# A nanobody against a mixed surface on adenosylcobinamide kinase

A surface that mixes aromatic and aliphatic side chains with acids and bases poses a double problem: a binder must cover the nonpolar groups without stranding charges away from water or a partner. The target here, adenosylcobinamide kinase from Eubacteriales, presents such a surface.

Target sequence: MILIIGGAYQGKMAFAEQLLEEQKKNGKAGSIFPQFHMWVKAHMEADANDKISEHVNSNEKNDKLEKELREKLVQEPDTIIVCNELGCGVVPMDAFDRAWRERTGRLTCALAAQAEAVYRVTCGIGTRIK

Starting nanobody: QVQLQESGGGLVQAGSSLRLACAATGSNFRIYTMGWYRQAPGKQRGMVAIIISARLTFYADSVKGRFTISRDNAKNTVYLQMNSLKPEDTATYYCHALTQGADDRSDPVNEYWGQGTQVTVSS

All structures and outcomes below are computed predictions, evaluated at the interface rather than measured. Numbering runs sequentially along each chain, without an antibody scheme. Changes are always in the binder, and each variant is compared with the baseline, the best design up to that point.

## The CDR loops beside target residues 31–34

Y32D + I52V + G101R ranks better than the starting design and becomes the baseline. In CDR1, D32 rests against target P34, where the tyrosine had no steady contact. V52 in CDR2 keeps the contact with target F33, while R101 in CDR3 only grazes target E17. Binder R30 also leaves the like-charged target K24 for a salt bridge with E17, a plausible benefit, though no single change can take the credit.

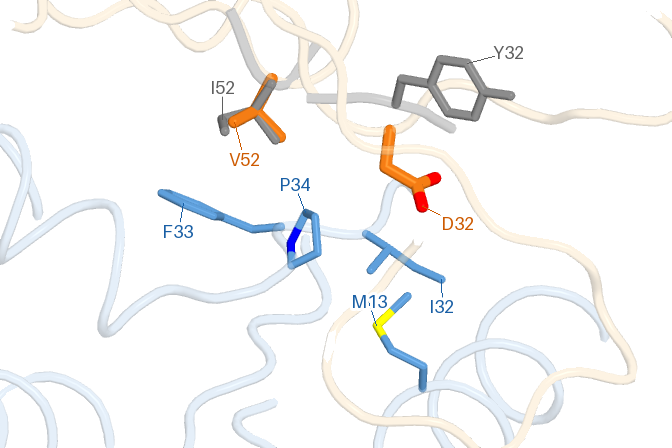
I52V and Y32D near target M13, I32, F33 and P34, with old side chains gray, new ones orange and target residues blue. Throughout, dashed lines are the polar contacts of just the one model drawn; the text counts only contacts that most of the models share.

S53N also ranks higher and is carried forward. This CDR2 serine only brushed target S31, whereas the longer asparagine hydrogen-bonds to the backbone of target I32. The framework gains contacts too, including a salt bridge from binder R38 to target D47, so the benefit may extend beyond the new hydrogen bond.

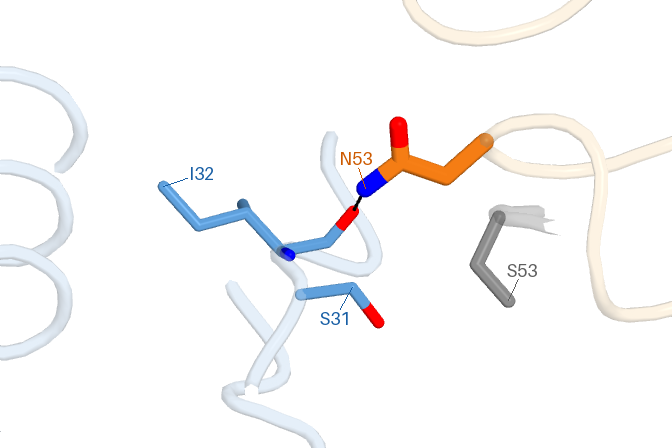
S53N beside target S31 and I32.

A54E is predicted to be neutral and is not kept. Neither side chain makes steady contact from this CDR2 position, so the added charge probably stays in solvent.

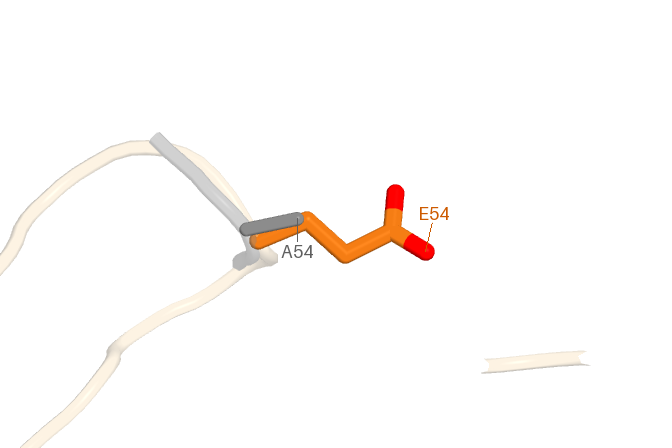
A54E, with no target residue close enough to be drawn.

## The W39 patch and its surroundings

D32G + F58Y + P108E ranks far worse. In CDR2, F58 lies against target F33, W39, H43, L69 and K72, but tyrosine retains only W39 and H43. Its hydroxyl may be awkward among these largely nonpolar contacts. G32 also nearly loses target P34, while E108 in CDR3 still meets target Y9.

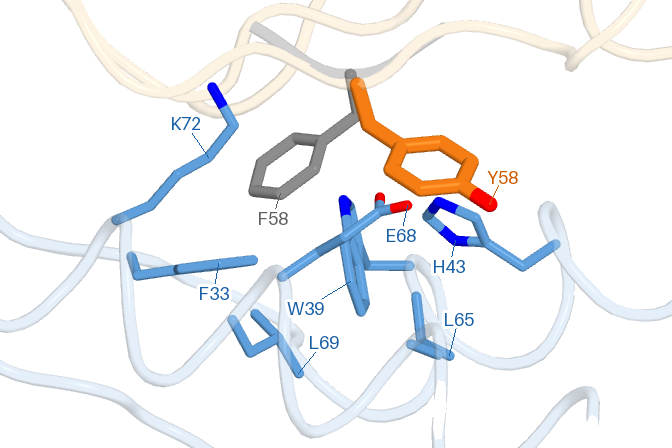
F58Y among target F33, W39, H43, L69 and K72.

D32Q + V52I + Q100R underperforms in silico. Q32 and I52 preserve the contacts with target P34 and F33, and R100 in CDR3 stays on target M13 while adding a salt bridge to E17. The local contacts do not explain the decline, but framework contacts with target E45, D47 and A48 are lost.

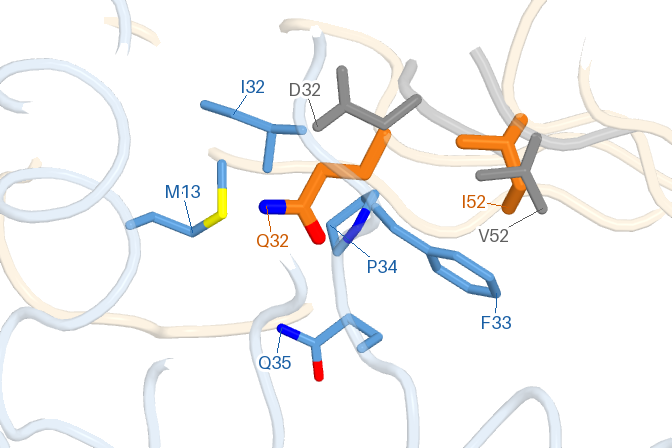
V52I and D32Q near target F33, P34 and Q35.

D32N + I50V + T57I is expected to hurt substantially. N32 still touches target P34, and I57 in CDR2 keeps the backbone hydrogen bond to target K72. Shortening nearby I50 to valine, however, almost removes its contact with target W39, which may leave that ring poorly covered. The framework salt bridge to target D47 also disappears. The S53N design remains the baseline.

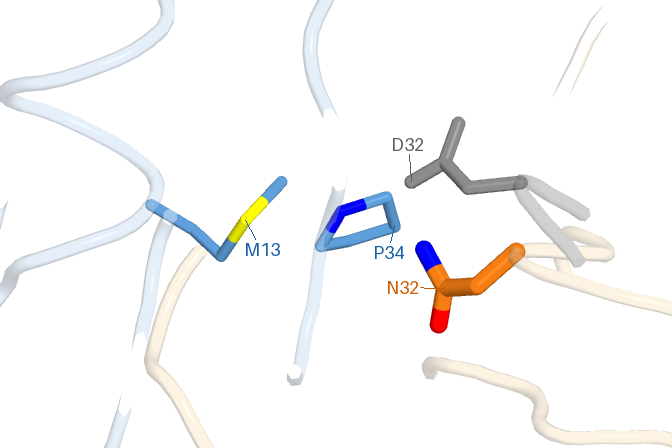
D32N near target M13 and P34.

## The M13 and Q35 side, and the E76 edge

T33L + Q100R + R105T outperforms the baseline in silico and replaces it. In CDR1, T33 only skimmed target P34, while leucine settles against target Q35. In CDR3, R100 maintains the contact with target M13, and T105 meets M13 and A14 where arginine had no steady partner. Both L33 and T105 offer methyl groups suited to covering exposed carbon, although their effects are not separated.

The surrounding contacts adjust as well. Binder D32 reaches target Q35, Y37 hydrogen-bonds to target E45, and N53 switches its hydrogen bond to target S31. Binder L56 and F58 lose target F33.

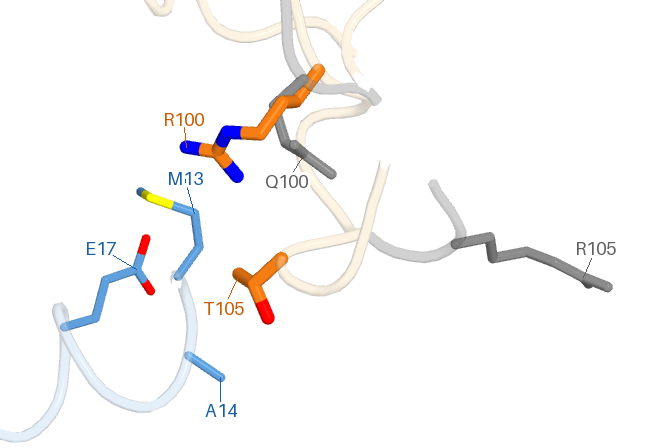
R105T and Q100R near target M13, A14 and E17, with the old binder laid onto the new pose.

N53L + T57Y + R100G ranks lower. Leucine touches target S31 but cannot supply the asparagine's hydrogen bond, and glycine has no side chain to cover target M13. Binder R30 also loses its salt bridge to target E17. Y57 retains the bond to target K72, as expected for a backbone interaction.

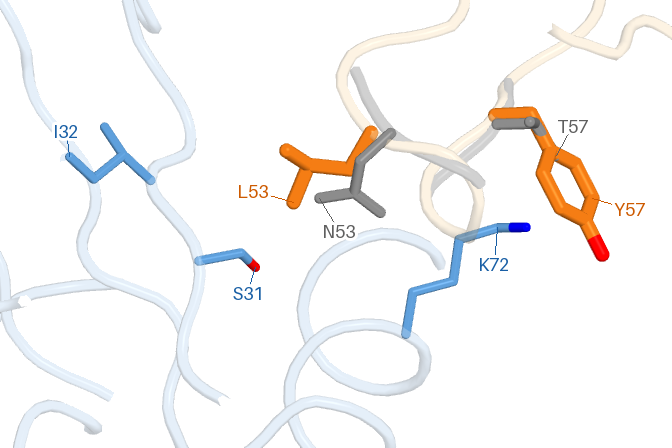
N53L and T57Y near target S31, I32 and K72.

R55K leaves the ranking about the same and is not adopted. Lysine at this CDR2 position still lies against target E76 but drops the salt bridge. That ion pair therefore seems dispensable, perhaps because water competes well for both charges.

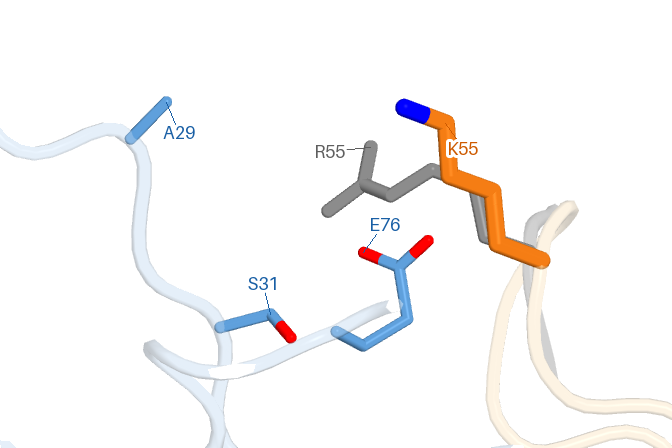
R55K near target A29, S31 and E76.

For L33N + R55N + F58M, the predicted effect is deleterious. N33 gives up target Q35, and N55 trades the salt bridge with target E76 for a hydrogen bond. M58 holds target W39 and H43 but, like tyrosine, loses L69 and K72. Since R55K tolerates losing the salt bridge, reduced packing at binder positions 33 and 58 is the likelier cause.

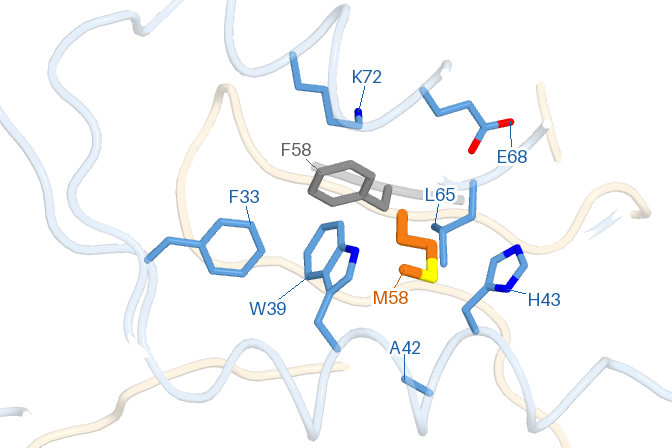
F58M near target F33, W39, H43 and K72.

D107E ranks level with the baseline, so the aspartate stays. In CDR3, D107 touches target Y9 and hydrogen-bonds to its backbone. The longer glutamate exchanges those contacts for a salt bridge to target K12, apparently an even trade.

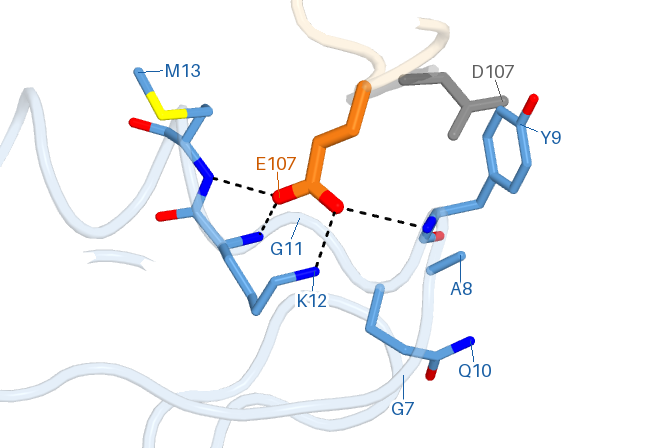
D107E beside target residues G7 through M13, including Y9 and K12.

## CDR1 and CDR3 around Q35, and their CDR2 neighbors

R30F + L33Q + R100L ranks much lower, and the pose shifts. Phenylalanine cannot replace the salt bridge from binder R30 to target E17 and finds no steady partner. Q33 leaves target Q35 and only skims F33 and P34, while L100 preserves contact with target M13. Binder D32 loses Q35 too, suggesting that CDR1 has come unseated.

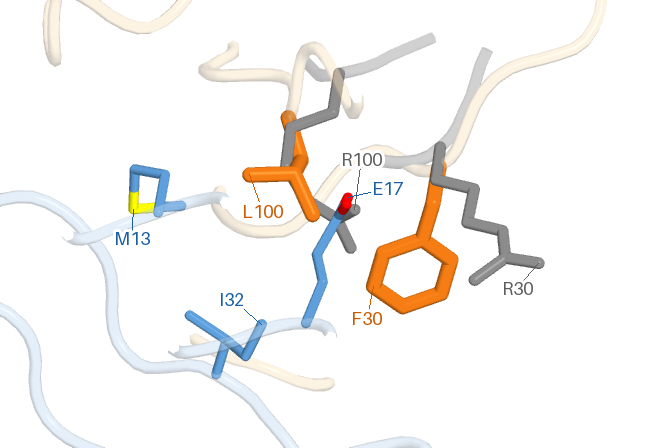
R100L and R30F near target M13, E17 and I32, with the old binder laid onto the new pose.

D32N + R55Q + L98I underperforms by a wide margin in silico, again with a shifted pose. N32 keeps target P34 but loses the aspartate's hydrogen bond to Q35, possibly because a neutral amide is a weaker acceptor. In CDR3, L98 spans target Q35 and M38, whereas the beta-branched isoleucine meets P34 and Q35. Q55 stays against target E76 without a salt bridge. Conservative substitutions, taken together, can evidently disturb the predicted fit.

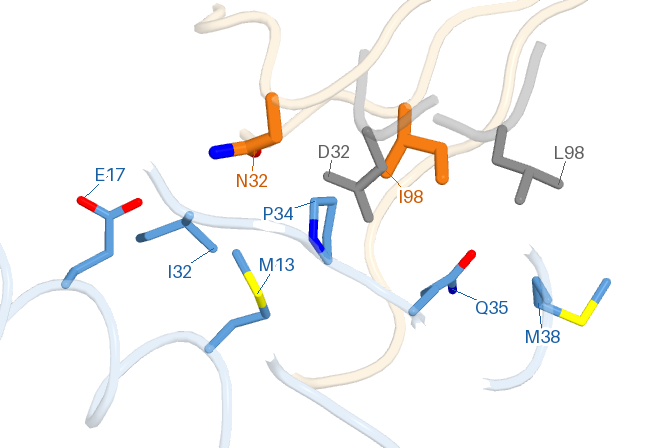
D32N and L98I near target P34, Q35 and M38.

L56F + F58T + L98D is predicted to be strongly deleterious. In CDR2, F56 adds target F33 and T79 to the leucine's contact with E76. T58 gains hydrogen bonds to target H43 and E68 but loses L69 and K72. D98 leaves target Q35 and scarcely reaches M38. The new contacts probably cannot repay the lost nonpolar packing and the cost of putting a charge in the leucine's place.

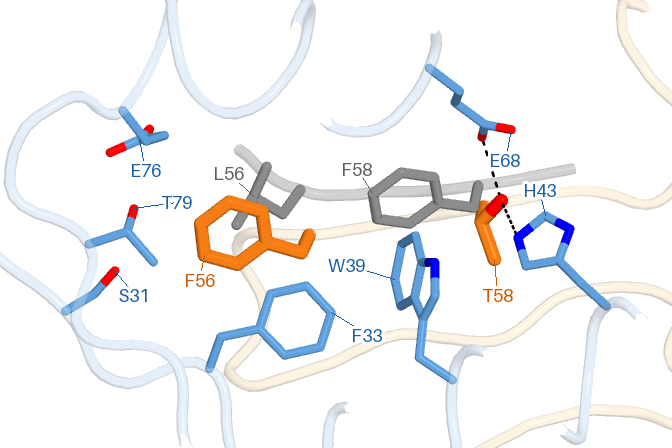
F58T and L56F near target F33, W39, H43, E68, E76 and T79.

D32N + R100M + T105W ranks worse, with the binder displaced. N32 again loses target Q35, as does binder L33. M100 touches target M13 and E17, while W105 exchanges the threonine's contacts with M13 and A14 for a backbone hydrogen bond to target G11. Tryptophan may be too bulky here, but D32N accompanies both this shift and the previous one.

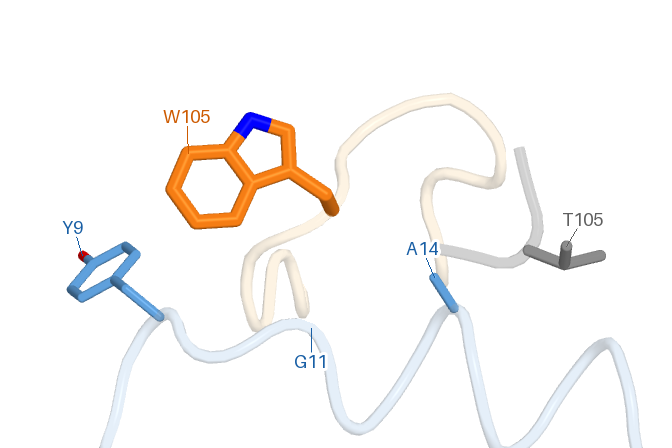
T105W near target Y9, G11 and A14, with the old binder laid onto the new pose.

## The resulting interface

The best design carries Y32D + T33L + I52V + S53N + Q100R + G101R + R105T. It ranks far better than the start, and its interface is predicted with confidence.

Final nanobody: QVQLQESGGGLVQAGSSLRLACAATGSNFRIDLMGWYRQAPGKQRGMVAIIVNARLTFYADSVKGRFTISRDNAKNTVYLQMNSLKPEDTATYYCHALTRRADDTSDPVNEYWGQGTQVTVSS

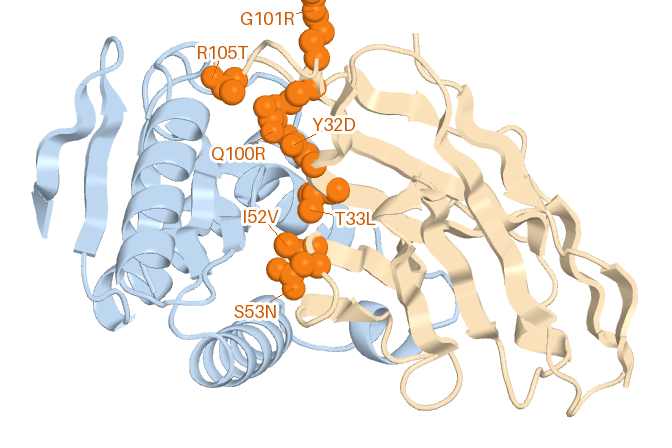
The whole final complex, with the target pale blue, the binder pale orange and side chains that differ from the start as orange spheres.

## What the predictions favor

The predictions favor a nonpolar center: binder F58 against target W39, H43, L69 and K72, I50 against W39, V52 against F33, and L98 against Q35 and M38. Binder L33 adds cover on target Q35, while compact T105 and long R100 cover M13.

Around that center, they favor well-placed polar groups: binder D32 bonding to target Q35, R30 pairing with E17, and N53 bonding to S31. Asparagine at position 53 is the only gain isolated by a single change. The framework also contributes, with binder M47 against target A42 and H43, Y37 bonding to E45, and R38 pairing with D47. Binder positions 54, 55 and 107 tolerate the single substitutions tried.

Every variant that replaces binder D32, L33, F58 or L98 ranks lower, although always alongside other changes. The predictions argue against shortening binder I50, putting a charge at position 98, or giving up central packing for extra polar contacts.